User: The target is a DUF2384 domain-containing protein from Pseudoalteromonas.

Target sequence: MRTTNQNRGQNPDFIAVVTCGKLTIRSNPLAEIEIAQTGLTTAGLRAFANLMGWNMSDIAKATGTTERTLIRNKEKPLNKQISEHALEIARLSGVGVAYFDDVKRWSQWLDTPHMQFDNHPPRAMINTIRGRELIHRIITGLQYGFTA

Starting nanobody, numbered sequentially along the chain: EVQLVESGGGLVQAGGSLRLFCAASGFTLDEYSDAWLRQAPGKRREWVADIDVGGHPYYADSVKDRFTISRDNAKNTVSLQMNSLKPEDTAIYFCARKPDAAVARRRRRSRGKVYWGQGTQVTVSS

Predicted starting complex, target first:
């Protein structure tokens, strides 16, 4: 991966980033299940967080864990639940950036309270299945020109 | 020239099933996400389901566990299996396709590239 954090004319492949190149956005559900069972790495989560402008506390919260857990497992595969959350957030980010055409705008949207999220920022809910489903629905609606 | 054509709509009794098909033609080598949307009489269009470039399906709460979206890349078709149909599912169903790839170079105006089919009527009688 390039050392710059710039998306110069191309949006990043968030699945490739979070899996350290083992998968891509083209990966099917079975491939993602398999890598989640093996476990992602803290390095993959850090690379993803860097693209999003998130610190390690932010990515820990987003994946339903703590910064301490990520640091403690720096040399080991992360557990299945953290890995699944990270993959889902990465894939959702592909959808978000496809709409905004800018990683920074996607990240800012996640941090901005919206009426569709009861005036909470969507990132506050991104660690839950229902929250990610709602984010997906809202972004998909925007892509098709709906008002929610 | 790009084209999406839906088929498989019709009249069915409540509790029945239908399978919709969407045939895509004329598309480039870009990577796409495919979706089904519907519009009931007097209602706004709503998203029903989508399937991304990797084949990951997503569903609206109202159809989850009853509908299944799938894609056959070899035939360039997207289908929607609709089970346990209710009168509330009565609508015109539209197939749609949009660019969906972080790895593919996308034109910056991807939002203006949503392609729509003509729609197919599904009517569920009680």
């Amino acid at each position: 991966m390039r050392t710059t954090n710039q998306n110069r004319g191309q949006n990043p492949d968030f699945i490739a980033v979070v899996t350290c190149g083992k998968l891509t956005i083209r990966s099917n559900p079975l491939a993602e299940i398999e890598i989640a069972q093996t476990g992602l790495t803290t390095a993959g989560l850090r690379a993803f967080a860097n693209l999003m402008g998130w610190n390690m506390s932010d990515i820990a919260k987003a994946t339903g864990t703590t910064e301490r857990t990520l640091i403690r497992n720096k040399e080991k595969p992360l557990n299945k639940q953290i890995s699944e959350h990270a993959l889902e957030i990465a894939r959702l980010s592909g959808v978000g950036v496809a709409y905004f055409d800018d990683v920074k705008r996607w990240s800012q949207w996640l941090d901005t309270p919206h009426m569709q999220f009861d005036n909470h920022p969507p990132r506050a809910m991104i660690n839950t299945i229902r929250g990610r489903e709602l984010i997906h629905r809202i972004i998909t609606g925007l892509q098709y020109g709906f008002t929610a | 020239e790009v084209q999406l054509v839906e088929s498989g709509g019709g009249l069915v009794q409540a509790g029945g099933s239908l399978r919709l098909f969407c045939a895509a033609s004329g598309f480039t080598l870009d990577e796409y996400s495919d979706a089904w949307l519907r519009q009931a009489p007097g209602k706004r269009r709503e998203w029903v389901a989508d399937i991304d470039v990797g084949g990951h399906p997503y569903y609206a709460d109202s159809v989850k566990d009853r509908f299944t979206i799938s894609r056959d890349n070899a035939k360039n078709t997207v289908s929607l299996q609709m089970n346990s149909l209710k009168p509330e599912d009565t609508a015109i169903y539209f197939c749609a396709r949009k660019p969906d790839a972080a790895v593919a170079r996308r034109r910056r105006r991807s939002r203006g590239k949503v392609y729509w089919g003509q729609g197919t009527q599904v009517t569920v009688s009680s």

Advisor: All structures and effects on binding here are computed predictions, not measurements.

User: What does Val53→Gln + Ala96→Trp + Ala102→Gln do to the binder?

Advisor: It brings a large predicted loss, so the starting design remains the reference. Originally, Val53 rests against target Ile25, Ala96 lies against target Tyr144, and Ala102 only grazes the target. The variant cannot be placed reliably. Tryptophan may be too bulky beside Tyr144, but the three edits cannot be separated.

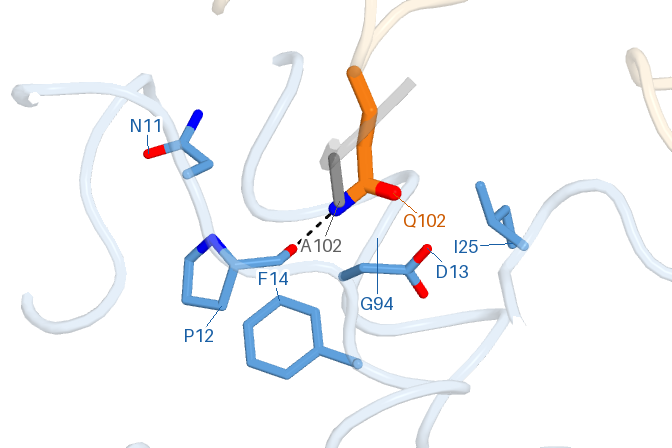
Ala102→Gln near target Asn11, Pro12, Asp13 and Ile25, with the old side chain gray, the new one orange and target residues blue. Throughout, dashed lines are the polar contacts of just the one model drawn; the description keeps to bonds found in a majority of the models.

User: How about Asp52→Asn + Ser110→Arg?

Advisor: This step underperforms the reference in silico by a wide margin. Asp52 in CDR2 forms a salt bridge with target Arg91, which the similarly sized but neutral asparagine hardly contacts. Neither residue at binder position 110 engages the target steadily, so the missing negative charge is the likelier cause.

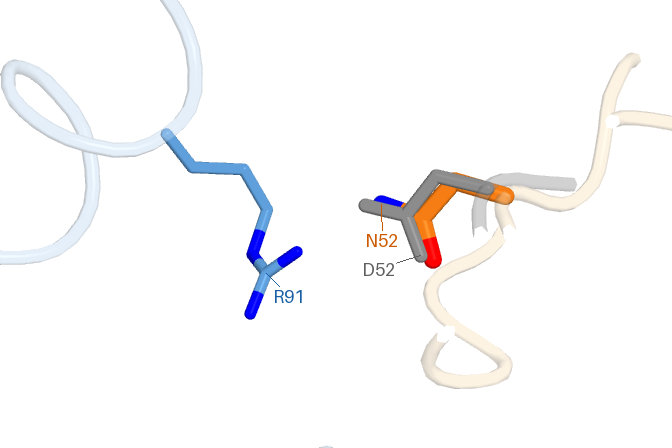
Asp52→Asn beside target Arg91.

User: And Tyr58→Leu + Ala102→Gly + Arg111→His?

Advisor: These edits are predicted to destabilize the complex severely. Tyr58 in CDR2 lies against target His136 in the reference, while Ala102 and Arg111 make little or no steady contact. No dependable pose emerges for the variant. Losing the aromatic ring could matter, as could glycine loosening CDR3.

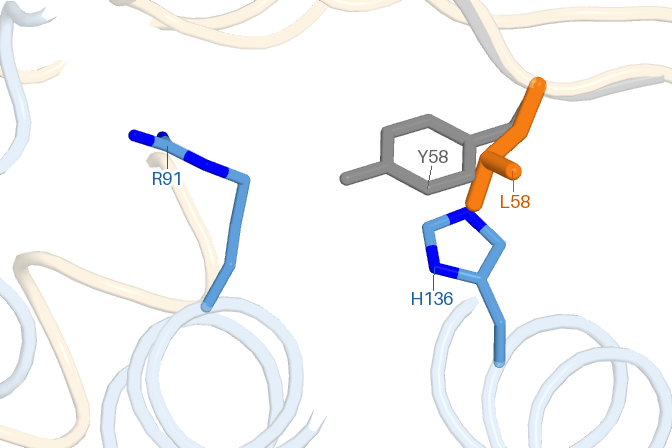
Tyr58→Leu overlaid on the earlier pose, with target Arg91 and His136.

User: What happens with Glu31→Arg + His56→Phe + Arg106→Ser?

Advisor: The result is a predicted loss. Glu31 in CDR1 pairs with target Arg26, and arginine puts a like charge there instead, although binder Asp30 picks up the salt bridge. Phe56 still nestles against target Pro29, Glu32 and Arg91, but lacks histidine's hydrogen bonds to Arg91 and the Ser27 backbone. Either change could contribute; binder position 106 has no steady contact before or after.

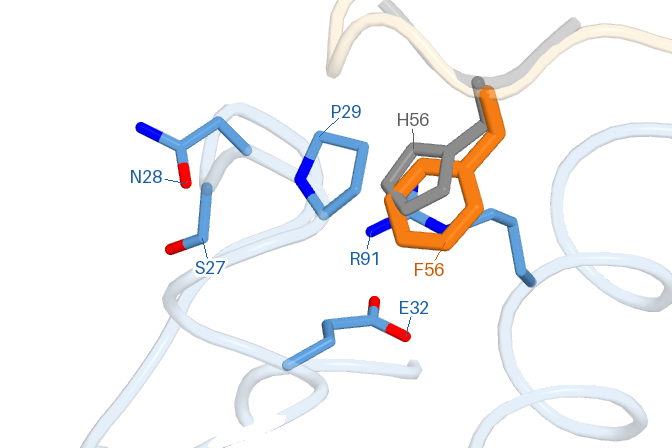
His56→Phe among target Ser27, Asn28, Pro29, Glu32 and Arg91.

User: How does Gly54→Leu + Tyr58→Arg fare?

Advisor: It underperforms heavily in silico, with no trustworthy pose. Gly54 skims the target from Ile25 to Pro29, where leucine may not fit. Arg58 gives up the ring that meets target His136 and may bring positive charge near target Arg91 and Arg137. Both explanations are inferences from the reference.

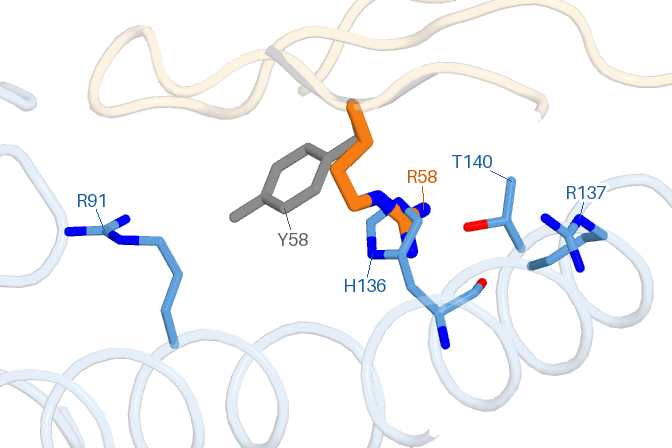
Tyr58→Arg overlaid on the earlier pose, with target Arg91, His136, Arg137 and Thr140.

User: What about Val103→Phe + Ala104→Arg?

Advisor: This step gives a predicted gain and becomes the reference. In CDR3, Val103 touches target Asp13 and Ile25, whereas Phe103 finds no steady partner. Ala104 grazes target Gln10, and Arg104 also brushes Asn11 and Asp101. Nearby, binder Ala101 and Ala102 settle against target Ala98 and Ile25, respectively. The benefit may come from how the loop sits, since the new side chains' own contacts explain little.

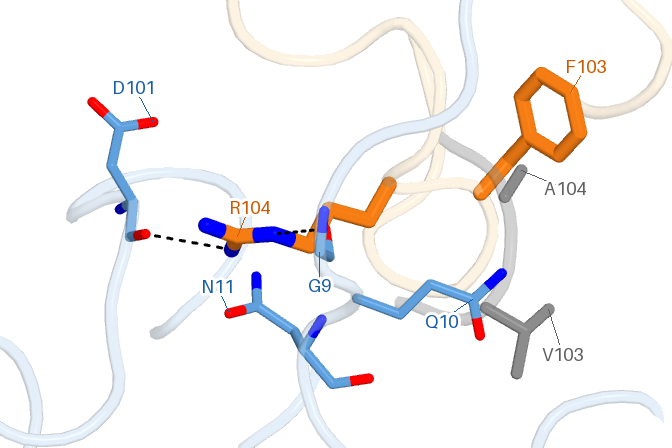
Val103→Phe + Ala104→Arg near target Gly9, Gln10, Asn11 and Asp101, with the old binder overlaid on the new pose.

User: What follows from His56→Tyr + Arg107→Ser?

Advisor: A large predicted loss follows, and neither edit is kept. Tyr56 still leans on target Arg91, but histidine's hydrogen bonds and its contacts with target Pro29 and Glu32 disappear. Ser107 loses arginine's faint contact with target Asp101, while binder Trp47 and Ala102 part from target Arg137 and Ile25. Tyrosine may be too large for the histidine site.

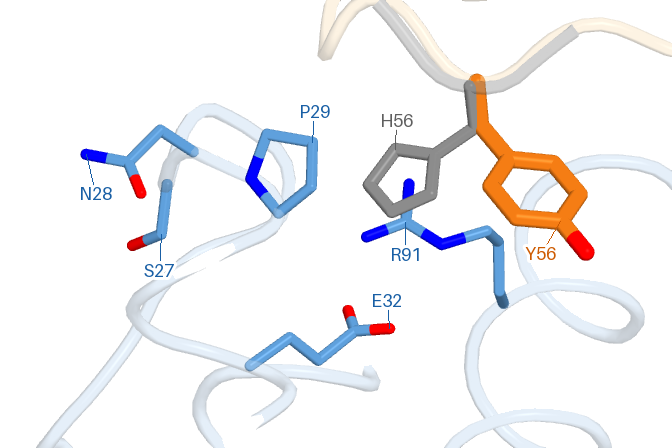
His56→Tyr among target Ser27, Asn28, Pro29, Glu32 and Arg91.

User: And Leu29→Ser + Arg107→Ser + Ser110→Gly?

Advisor: This combination outperforms the reference in silico and replaces it. Ser107 makes a backbone hydrogen bond to target Asp101, which Gly110 now brushes; binder position 29 stays out of steady contact. Binder Ala101, Arg106 and Arg111 gain contacts with target Asn11, Asp101 and Tyr99, respectively. No single edit earns the credit, but Arg107→Ser appearing here too suggests that Tyr56 causes the previous step's loss.

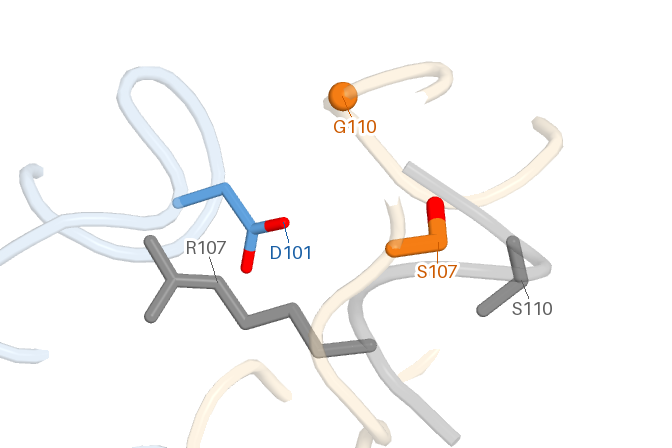
Arg107→Ser + Ser110→Gly near target Asp101, with the old binder overlaid on the new pose.

User: What does Gly54→Leu + Arg111→Gln do?

Advisor: It is predicted to destabilize the complex greatly, and its pose is uncertain. The reference has Arg111 against target Tyr99 and Gly54 close to the target's Ile25 loop. Both steps containing Leu54 lack a reliable pose, which hints at crowding, although each carries another edit.

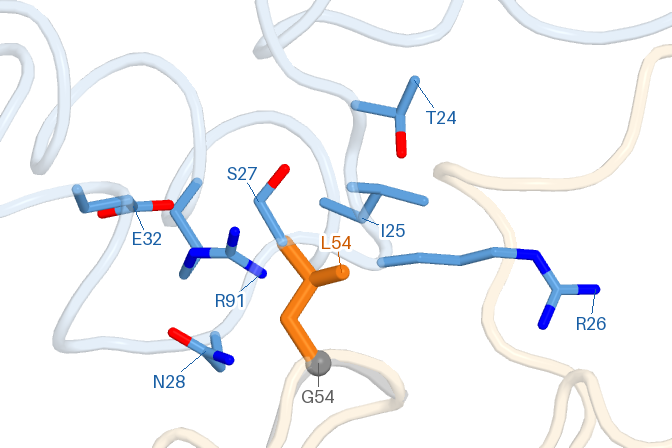
Gly54→Leu overlaid on the earlier pose, with target Thr24 through Asn28, Glu32 and Arg91.

User: How about Phe103→Val + Arg105→Lys + Gly110→Ser?

Advisor: It performs about the same in silico, so the reference stays. Arg105 sits near a like charge, target Arg8, whereas Lys105 lies along target Gly9, Gln10, Asn11 and Asp101, with a backbone hydrogen bond to Gly9. However, Phe103 by now rests on target Ile25 and Arg26, and valine makes only glancing contacts. Ser110 has no steady partner, and binder Arg111 leaves target Tyr99. These changes may cancel out.

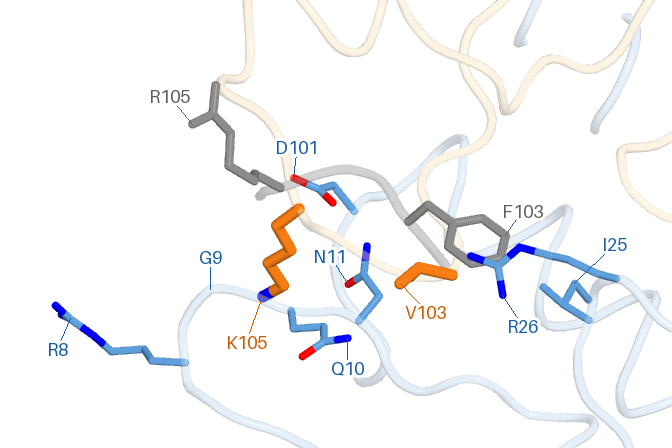
Arg105→Lys + Phe103→Val with target Arg8 through Asn11, Ile25, Arg26 and Asp101.

User: What comes of Glu31→Ser + His56→Ile + Lys98→Ile?

Advisor: The predicted loss is large. Ser31 trades the salt bridge with target Arg26 for a hydrogen bond. Ile56 touches target Pro29 and Arg91 but cannot supply histidine's hydrogen bonds. Ile98 keeps lysine's contacts with target Gln143 and Tyr144, so suspicion falls mainly on the other two edits.

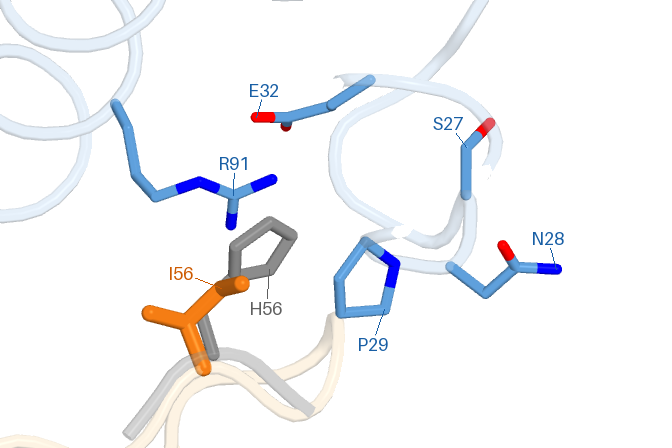
His56→Ile among target Ser27, Asn28, Pro29, Glu32 and Arg91.

User: And Pro99→Arg + Asp100→Ala + Arg105→Ser?

Advisor: These edits are predicted to stabilize the complex, and they form the new reference. Ser105 removes the positive charge near target Arg8 and lightly touches target Gln10, Asn11 and Asp101. Binder position 99 has no steady contact either way, and Ala100 loses a faint one with target Ile25. Binder Arg111 gains a hydrogen bond to the target's Leu142 backbone. Relief of repulsion is plausible, but so is a reshaping of CDR3 without its proline.

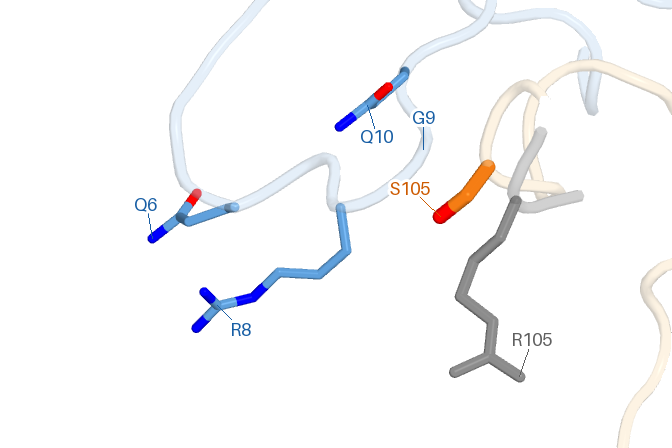
Arg105→Ser near target Gln6, Arg8, Gly9 and Gln10.

User: How does Tyr58→Phe + Lys98→Leu compare?

Advisor: The prediction is essentially unchanged, and the edits are not carried forward. Phe58 meets target His136 as tyrosine does, and Leu98 meets target Gln143 as lysine does. That suggests neither the hydroxyl nor the charge is essential, since the replacements offer similar nonpolar surface.

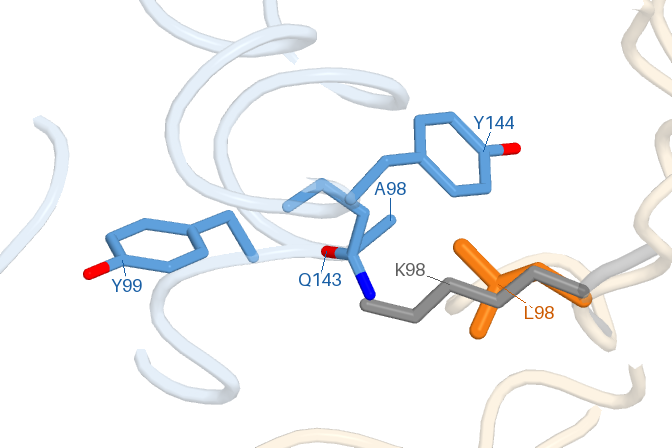
Lys98→Leu with target Ala98, Tyr99, Gln143 and Tyr144.

User: What about Val53→Met + Tyr58→Gln + Gly110→Tyr?

Advisor: The variant underperforms in silico. Met53 reaches target Arg26 as well as Ile25, and Gln58 still touches target His136, though without a ring. Tyr110 loses glycine's light contact with target Tyr99 through Asp101. Binder Trp47 also leaves target Arg137, and binder Ala101 loses its hydrogen bond to target Asn11. The missing ring or a displaced CDR3 could be responsible.

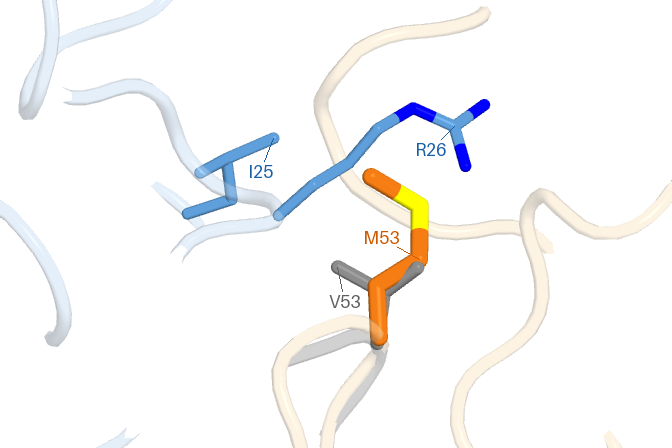
Val53→Met beside target Ile25 and Arg26.

User: What happens with Asp50→Gly + Arg106→Tyr?

Advisor: This step yields a predicted loss. Gly50 cannot make aspartate's hydrogen bond to target His136. Tyr106 gives up a salt bridge with target Asp102 and instead lies along target Gly9 through Pro12, hydrogen bonding to that backbone. Binder Asp61 also loses its salt bridge with target Arg130. The new loop contacts apparently do not compensate.

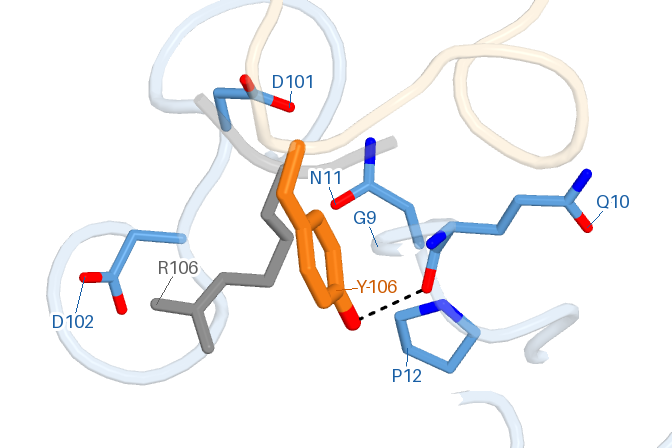
Arg106→Tyr with target Gly9 through Pro12, Asp101 and Asp102.

User: And Asp50→Gln + Val53→Lys + Ala102→Tyr?

Advisor: It underperforms sharply in silico and adopts a different pose. Gln50 hydrogen bonds to target Gln143 and Tyr144 instead of His136. Lys53 leaves target Ile25 for a salt bridge with target Asp101, and Tyr102 loses alanine's contact with target Asp13. These new bonds belong to a rearranged interface, so they do not simply add to the old one.

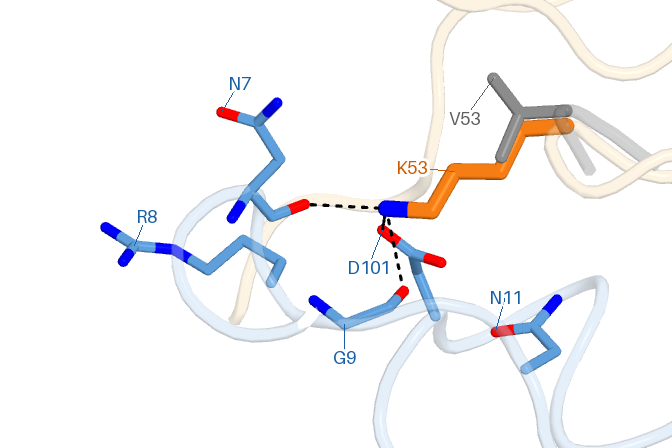
Val53→Lys near target Asn7, Arg8, Gly9, Asn11 and Asp101, with the old binder overlaid on the new pose.

User: Which design is best overall?

Advisor: The best is the current reference: EVQLVESGGGLVQAGGSLRLFCAASGFTSDEYSDAWLRQAPGKRREWVADIDVGGHPYYADSVKDRFTISRDNAKNTVSLQMNSLKPEDTAIYFCARKRAAAFRSRSRRGRGKVYWGQGTQVTVSS

It carries Leu29→Ser + Pro99→Arg + Asp100→Ala + Val103→Phe + Ala104→Arg + Arg105→Ser + Arg107→Ser + Ser110→Gly. It far outperforms the start in silico, and its interface is predicted with confidence.

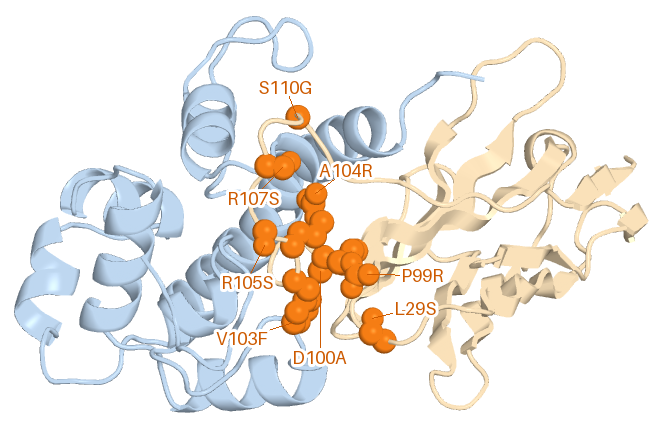
The whole final complex, with the target pale blue, the binder pale orange and side chains that differ from the start as orange spheres.

User: What does this target want from a binder?

Advisor: The predictions favor preserving CDR2, though every step combines edits, so individual preferences are inferred. Binder Asp50 and Asp52 supply acidic partners for target His136 and Arg91, while His56 combines a compact ring with hydrogen bonds to target Ser27 and Arg91. A hydrophobic residue at binder position 53, glycine at 54 and an aromatic ring at 58 also appear preferred.

Binder Ala35, Leu37, Ala96, Val114 and Trp116 provide a nonpolar bed for target Tyr144, and binder Trp47 covers target His136, Arg137 and Thr140. An acidic CDR1 residue suits target Arg26.

The predicted gains all involve CDR3. In the best design, its Arg104, Arg106 and Ser107 engage the target's acidic Asp101 and Asp102, while Arg111 meets target Tyr99 and Leu142. The predictions argue against neutralizing the CDR2 aspartates, replacing His56, adding bulk at binder positions 54 or 96, and placing positive charge beside the target's arginines.